# Reading a nanobody interface with a methyltransferase, edit by edit

The target is a methyltransferase: MSGQETAREFTSQMAVRRGRWRLYVALLGTTERWPEHSFNRALPVPTFTERADALSALGFELLPGAEWTWTEDSETHGDPSSAVLLIAETRVRSRAGVGA

The starting nanobody, numbered sequentially along its chain: EVQLVESGGGVVQPGGSLRLSCAASGFDFRYYAMYWYRQAAGIERELIASILGPHVTPYADSVKGRFTISRDNSENTMYLQMNSLRAEDTGLYYCVKNKGDDLPPSSDDEYLHWGQGTLVTVSS

Folding the sequences together gives this model.
């Protein structure tokens, strides 16, 4: 494998809807399924270890020095009385496979 | 009942701009994430832009910095502003919605609502 570029970087997001946190990796430019994990709870917010373990199980890892950043939105766009949608985001890369 | 109707496609020179529209009806437009896919001849469809929340709009690397997804909830319309168009942007552009309310688009086509597509041709 040639590592001539950092083209294998991705964005991972974690969001809560209907009382459930879900973590996924956004795969743009393809038709591939976005890998995802559900924590099946609203509280507590998934810990850094839980997020890292979920990413590892999906085949990904945080880039060195990457941090989680947060955005707040309304669940229903333009409706401030709707539930708050919290979205956390970080940068990840594919983990080298055992047979890579 | 769900309808997604794209418009605004056309022929444009390299470096030009187009704005695509997607008129949406039959569902609570403000609640759902929306997406743009495109398909060039001989290739599979690709997801190029998403609007998951007002400030959460991931783009494919091939269009990042050139294309902007947006929505106008008062008009139930999603847009794709395409600037600095290139020949490789030629293709059929589709407005897409999950049938469910998840933020990631379904990997299974039968769980997506698709528009009819609008053709963009970038040629001199």
């Amino acid at each position: 494998m040639s590592g001539q570029e950092t083209a294998r970087e991705f964005t991972s997001q974690m969001a809560v809807r209907r009382g459930r946190w879900r973590l996924y990796v956004a795969l743009l430019g393809t038709t591939e399924r976005w890998p995802e994990h559900s924590f099946n709870r609203a509280l507590p917010v998934p810990t850094f270890t839980e997020r890292a373990d979920a990413l590892s199980a999906l085949g990904f890892e945080l880039l060195p020095g990457a941090e989680w950043t947060w955005t707040e939105d309304s669940e229903t766009h333009g409706d401030p009385s709707s539930a708050v949608l919290l979205i956390a985001e970080t940068r990840v890369r594919s983990r080298a496979g055992v047979g890579a | 009942e769900v309808q997604l109707v794209e418009s605004g496609g056309g022929v444009v020179q390299p470096g030009g701009s187009l704005r695509l529209s997607c008129a949406a009806s039959g569902f609570d437009f403000r609640y759902y994430a929306m997406y743009w896919y495109r398909q060039a001849a001989g290739i599979e469809r690709e997801l190029i832009a998403s609007i998951l929340g007002p400030h959460v709009t991931p783009y494919a690397d091939s269009v990042k910095g050139r294309f902007t997804i947006s929505r106008d909830n008062s008009e139930n319309t999603m847009y794709l502003q395409m600037n600095s168009l290139r020949a490789e942007d030629t293709g059929l552009y589709y407005c897409v919605k999950n049938k469910g309310d998840d933020l990631p688009p379904s990997s299974d086509d039968e769980y997506l609502h698709w528009g009819q597509g609008t053709l963009v041709t970038v040629s001199s």

All structures and outcomes here are model predictions, untested at the bench.

## 1. Pro54 to Ser

Pro54, in the binder's CDR2 loop, rests against target Asp73 and His77. If you were considering ordering the Ser variant, would you expect better or worse binding than the starting baseline?

Prediction: Worse; modelled binding drops.

The candidate has no reliable docked structure. Losing proline's rigid ring may loosen the loop in this sequence context. The baseline stays.

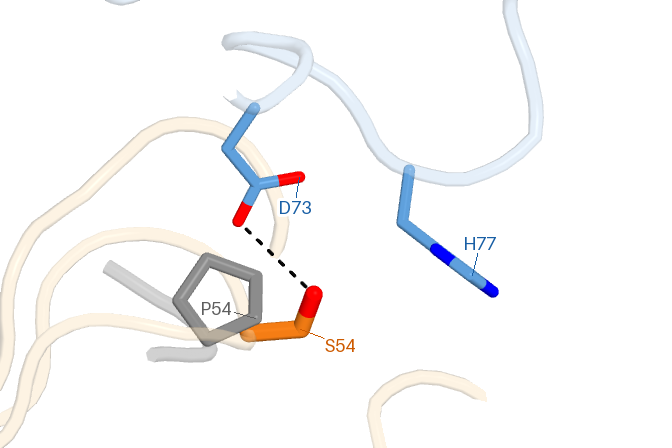
Binder Pro54 to Ser, with the old side chain in gray, the new one in orange, and target Asp73 and His77 in blue. Each close-up shows one of several predicted models, with close polar atoms joined by dashes; the description keeps to bonds found in a majority of the models.

## 2. Tyr31 to Trp and Leu52 to Phe

Binder Tyr31, in CDR1, lies against target Arg17 and Glu75, and its backbone hydrogen-bonds to Arg17. CDR2's Leu52 only grazes the target, near Tyr24 and Leu85. Does enlarging both cost affinity?

Prediction: Yes, a loss of affinity is expected.

No trustworthy pose emerges. The larger rings may not fit, though either edit could be responsible. Neither is kept.

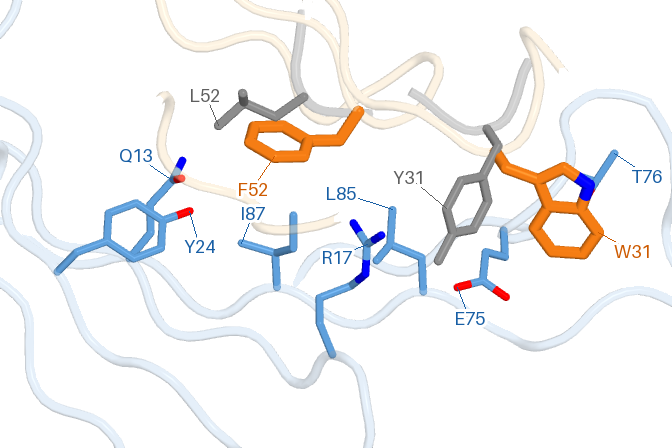
Binder Tyr31 to Trp and Leu52 to Phe, with target residues including Arg17, Tyr24, Glu75 and Leu85.

## 3. Pro54 to His and Asp102 to Trp

Binder Pro54 touches target Asp73 and His77, while Asp102, in CDR3, forms a salt bridge with target Arg22. For binding, is this pair of edits one to keep or toss?

Prediction: Either; computed binding is about the same.

His54 retains proline's contacts and adds a backbone hydrogen bond to Asp73. Trp102 gives up the salt bridge and leans on target Arg17. Gains and losses may cancel, and the baseline is unchanged.

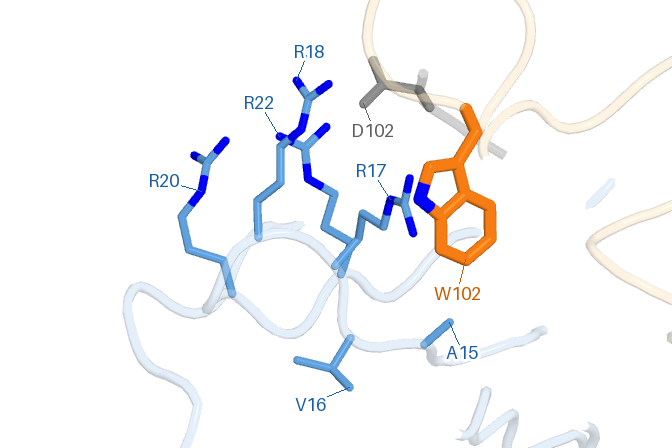
Binder Asp102 to Trp, near target Arg17, Arg18, Arg20 and Arg22.

## 4. Asp101 to Ser

CDR3's Asp101 makes a salt bridge with target Arg18, and its backbone hydrogen-bonds to target Arg17. What does Ser do to target engagement?

Prediction: Probably weaker engagement.

The model cannot place this candidate with confidence. Serine lacks the negative charge that complements these arginines, which is a plausible cause. Asp101 stays.

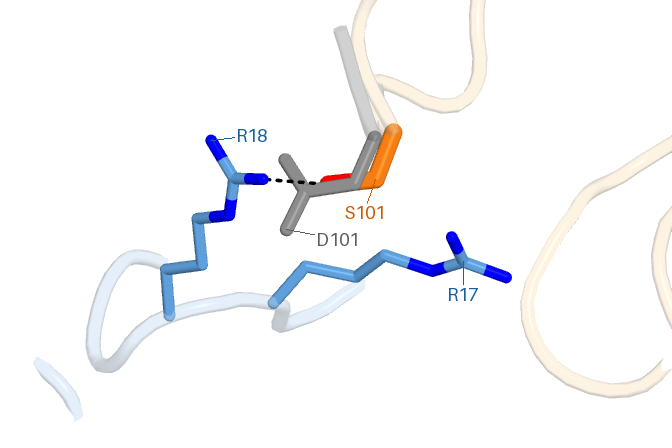
Binder Asp101 to Ser, beside target Arg17 and Arg18.

## 5. Arg30 to Tyr

CDR1's Arg30 lies against target Thr76 and His77, sharing a backbone-to-backbone hydrogen bond with the latter. Would Tyr make a stronger or weaker candidate?

Prediction: Weaker, it seems.

There is no dependable pose to explain why. A rigid ring may adapt to this target loop less readily than a flexible arginine does. The edit is dropped.

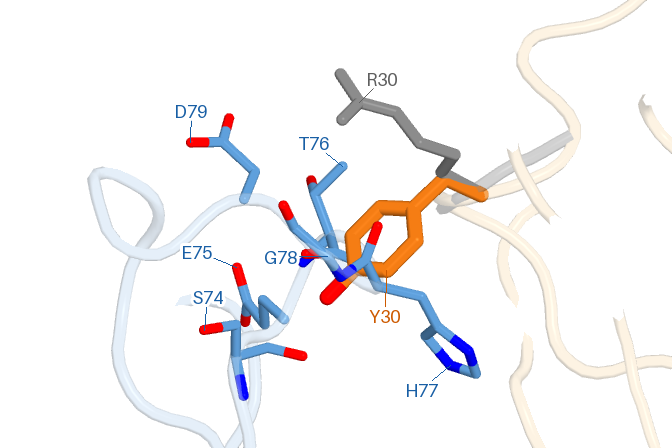
Binder Arg30 to Tyr, laid onto the baseline's pose beside target Ser74 through Asp79.

## 6. Arg30 to Ser and Asp101 to Tyr

Binder Arg30 contacts target Thr76 and His77, and binder Asp101 pairs with target Arg18. Suppose someone claims that replacing both beats the baseline. Agree or disagree?

Prediction: Disagree; it is expected to bind worse.

The binding geometry is uncertain. Removing Asp101's charge could be enough, judging by candidate 4, so Ser30's own effect is unknown. Both edits are set aside.

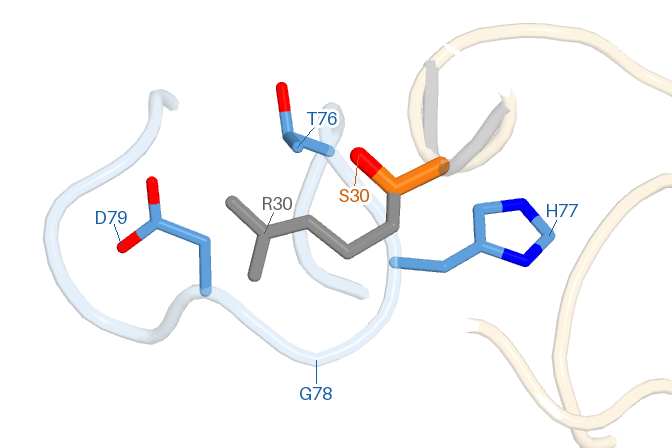
Binder Arg30 to Ser, laid onto the baseline's pose near target Thr76, His77, Gly78 and Asp79.

## 7. Arg30 to Gly and Pro54 to Lys

Both binder residues touch target His77, with Arg30 also meeting target Thr76 and Pro54 meeting target Asp73. Before placing an order, should you expect better or worse binding?

Prediction: Far better; modelled binding improves sharply.

Gly30 preserves the backbone bond to His77. Lys54 touches His77 too, and its backbone hydrogen-bonds to Asp73. Elsewhere, binder Leu52 settles against target Leu85 and Ile87, and binder Asn73 against His77.

Added backbone freedom may let the loops seat more closely, but the credit cannot be divided. Both edits enter the baseline.

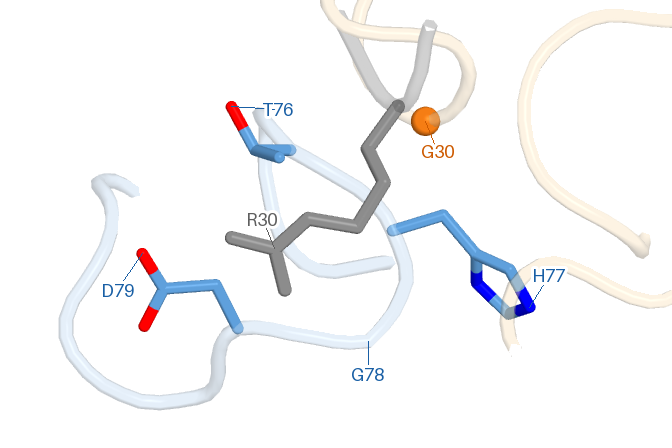
Binder Arg30 to Gly, beside target Thr76, His77, Gly78 and Asp79.

## 8. Gly30 to Leu

Binder Gly30 holds target His77 through a hydrogen bond between their backbones. Does the Leu variant lose affinity?

Prediction: Yes, computed affinity falls steeply.

No convincing complex is found. Glycine may allow a backbone shape or close approach that leucine hinders. Size alone seems an incomplete explanation, since the starting design docks with arginine here. Gly30 stays.

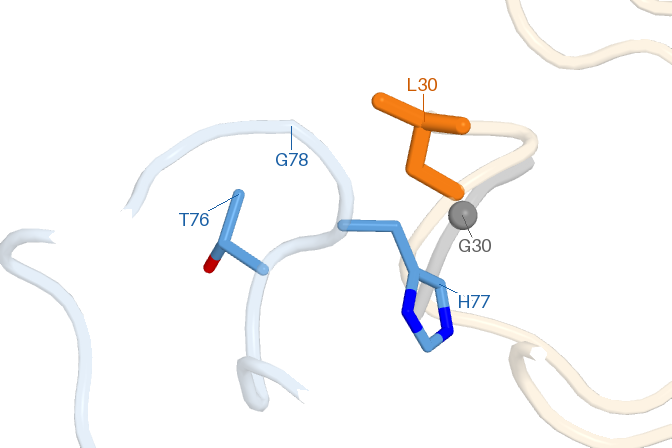
Binder Gly30 to Leu, next to target Thr76, His77 and Gly78.

## 9. Lys54 to Ser and Pro58 to Leu

Binder Lys54 touches target His77 and bonds through its backbone to target Asp73. Pro58, also in CDR2, only brushes target Gln13 and Leu28. Keep or toss this pair?

Prediction: Keep; predicted binding improves.

Ser54 retains the backbone bond and adds side-chain hydrogen bonds to Asp73 and His77. Leu58 reaches target Thr11, Leu28 and Trp34, a largely nonpolar patch suited to leucine. Either edit could drive the gain, and both join the baseline.

Ser54 fares worse in candidate 1, but there it replaces proline in a different background.

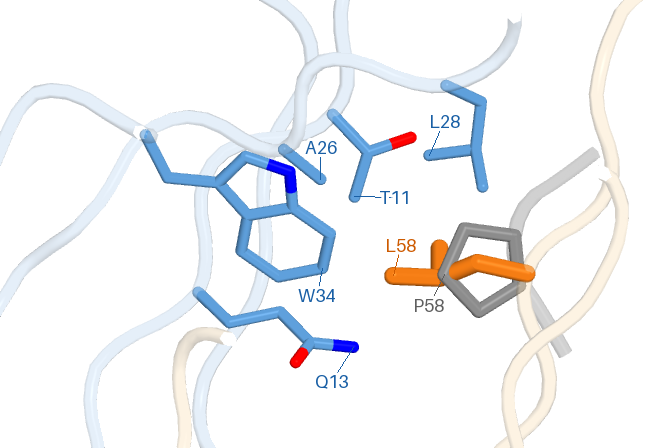
Binder Pro58 to Leu, with target Thr11, Gln13, Ala26, Leu28 and Trp34.

## 10. Ser54 to Tyr and Asp101 to Leu

Binder Ser54 hydrogen-bonds to target Asp73 and His77. Binder Asp101 has a salt bridge to target Arg18 and a backbone bond to target Arg17. How does engagement respond to these edits?

Prediction: Probably much weaker engagement.

Tyr54 still contacts His77 but loses the side-chain bond to Asp73. Leu101 merely rests on Arg18, and binder Gly30 loses its bond to His77. Lost charge pairing and a disturbed fit at the target loop may both contribute. Neither edit is kept.

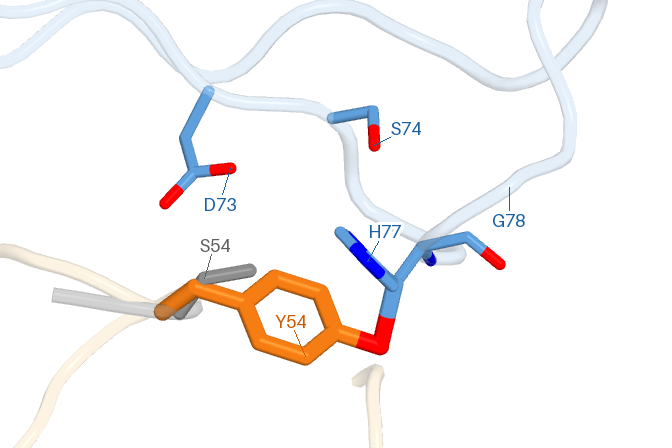
Binder Ser54 to Tyr, near target Asp73, Ser74, His77 and Gly78.

## 11. Leu52 to Ser and Pro104 to Ala

Binder Leu52 sits on target Leu85 and Ile87, while CDR3's Pro104 nestles against target Tyr24, Trp34 and Glu36. Do smaller side chains make a stronger or weaker candidate?

Prediction: Much weaker, it seems.

Ser52 scarcely reaches Ile87, and Ala104 keeps the aromatic contacts but loses Glu36. Binder Ser54 also loses its hydrogen bonds to the target. Reduced nonpolar packing is a likely cause, though the edits are not separated. The baseline holds.

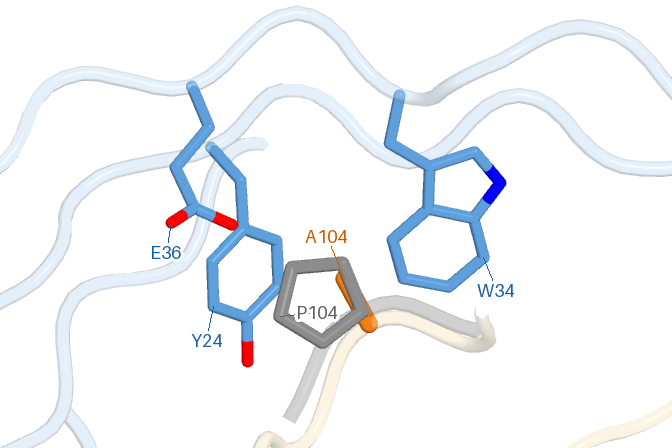
Binder Pro104 to Ala, with target Tyr24, Trp34 and Glu36.

## 12. Pro105 to Phe and Ser107 to Tyr

In CDR3, Pro105 lies against target Trp34 and Ser107 against target Arg33. The claim is that aromatic rings here make a better binder. Agree or disagree?

Prediction: Disagree; modelled binding is worse.

Phe105 only skims Arg33 and Trp34. Tyr107 meets target Thr31, while binder Tyr37 loses its contact there. The rings appear to displace existing packing, and neither is carried forward.

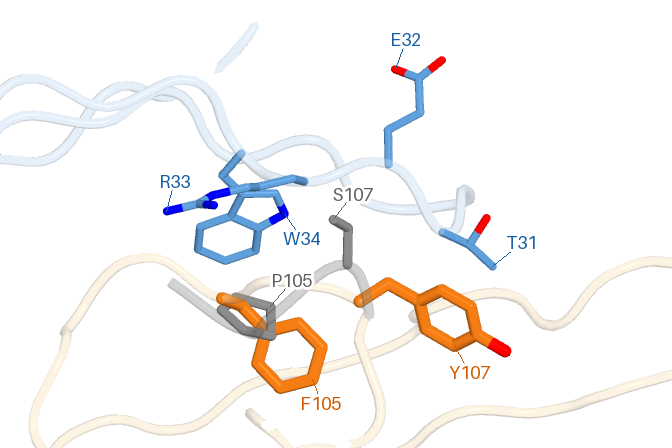
Binder Pro105 to Phe and Ser107 to Tyr, alongside target Thr31 through Trp34.

## 13. His55 to Ser

CDR2's His55 rests on target Thr71. Would ordering the Ser variant get you a better or worse binder than the baseline?

Prediction: Better; binding is expected to improve.

Ser55 makes only glancing contact with target Thr71 and Asp73. Binder Val56 gains contact with target Glu89, while binder Leu52 leaves target Leu85 and binder Ser54 loses its hydrogen bond to target His77. These mixed changes do not clearly explain the gain. Ser55 joins the baseline.

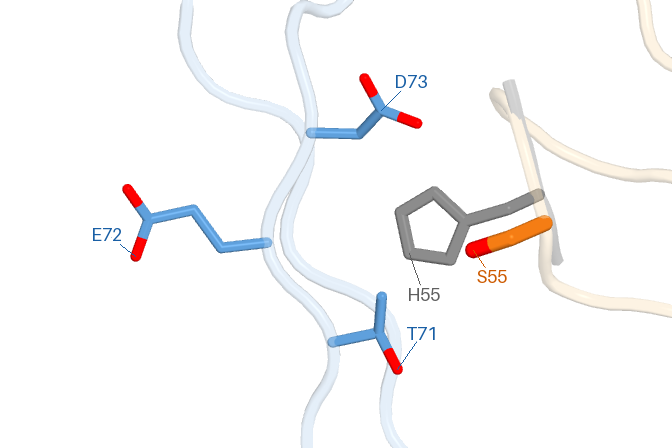
Binder His55 to Ser, beside target Thr71, Glu72 and Asp73.

## 14. Ser50 to Ile

CDR2's Ser50 sits just within reach of target Leu28 and Trp34. Is affinity lost with Ile?

Prediction: Yes, the predicted loss is large.

Ile50 does press against both, and binder Asp102 gains a salt bridge to target Arg17. However, binder Val56 loses target Glu89, and binder Leu103 loses target Ala15 and Tyr24. The branched side chain may act as a wedge, improving local contact at the expense of the wider fit. Ser50 stays.

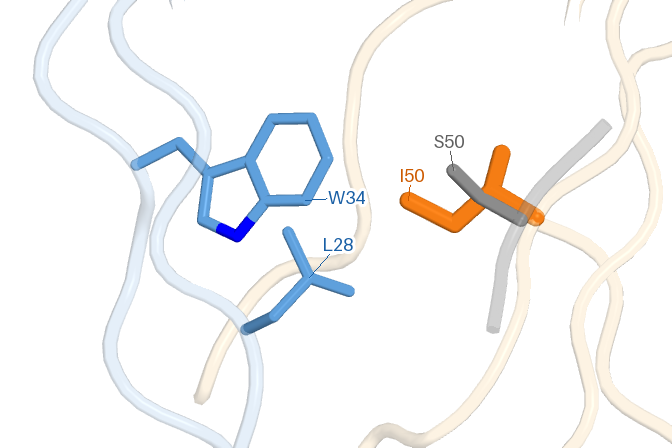
Binder Ser50 to Ile, with target Leu28 and Trp34.

## 15. Leu103 to Gly

CDR3's Leu103 lies across target Ala15, Arg17 and Tyr24. On binding alone, keep or toss the Gly edit?

Prediction: Either; modelled binding is essentially unaffected.

Gly103 only grazes target Arg22, and binder Asp101 loses its packing against target Arg18. The contacts do not explain why this costs so little. The baseline retains Leu103.

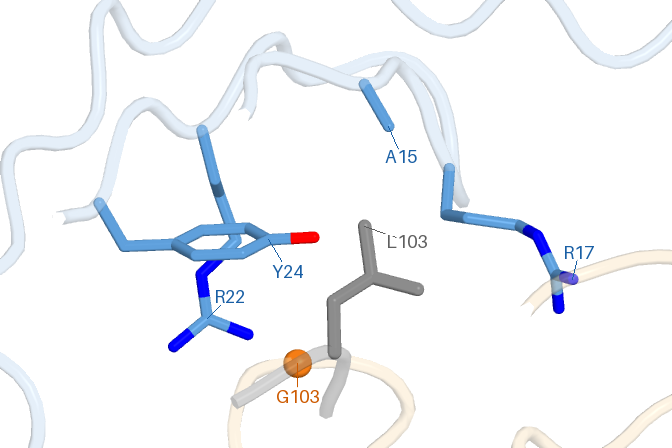
Binder Leu103 to Gly, near target Ala15, Arg17, Arg22 and Tyr24.

## 16. Asp101 to Glu

Binder Asp101 both lies against target Arg18 and pairs with its charge. What does a longer acidic side chain mean for engagement?

Prediction: Probably weaker engagement.

Glu101 forms salt bridges with target Arg18 and Arg22, but the packing against Arg18 goes. Binder Val56 also loses target Glu89, and binder Leu103 loses target Ala15. Length seems to matter here as well as charge, and Asp101 stays.

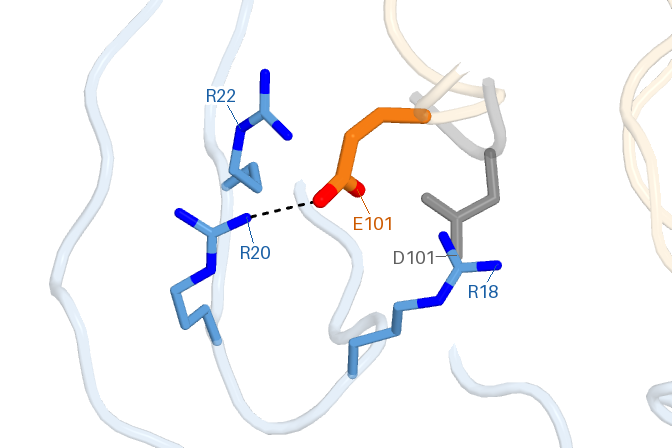
Binder Asp101 to Glu, with target Arg18, Arg20 and Arg22.

## What this target wants from a binder

The best design is candidate 13, predicted to bind far better than the start. Its net edits are Arg30 to Gly, Pro54 to Ser, His55 to Ser and Pro58 to Leu.

Its sequence: EVQLVESGGGVVQPGGSLRLSCAASGFDFGYYAMYWYRQAAGIERELIASILGSSVTLYADSVKGRFTISRDNSENTMYLQMNSLRAEDTGLYYCVKNKGDDLPPSSDDEYLHWGQGTLVTVSS

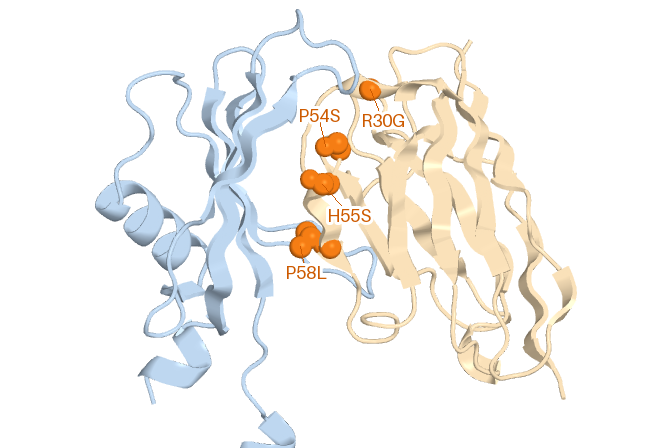
The final complex, with the target in pale blue, the binder in pale orange, and side chains that differ from the start as orange spheres.

Around target Asp73 and His77, the predictions favor small binder residues: Gly30 for a backbone hydrogen bond, Ser54 for polar contact with Asp73, and Ser55 beside it. At the target's arginine patch, they favor the short, acidic Asp101 opposite Arg18, with binder Tyr31 against Arg17. Binder positions 102 and 103 appear more forgiving.

On the target's nonpolar surfaces, the favored side chains are medium-sized and hydrophobic. Binder Leu52 and Val56 cover target Ile87, binder Leu58 and framework Leu47 meet target Leu28, and binder Pro104 and Pro105 lie on target Trp34. Support for these comes from paired edits or modelled contacts alone.

The predictions argue against Leu or Tyr at binder position 30, Ile at 50, and replacing Asp101, even with Glu. They also disfavor larger aromatics at 31 with 52 or at 105 with 107, and shrinking 52 and 104 together. Above all, they favor side chains that suit the fit of the whole interface, since a new local contact can come with losses elsewhere.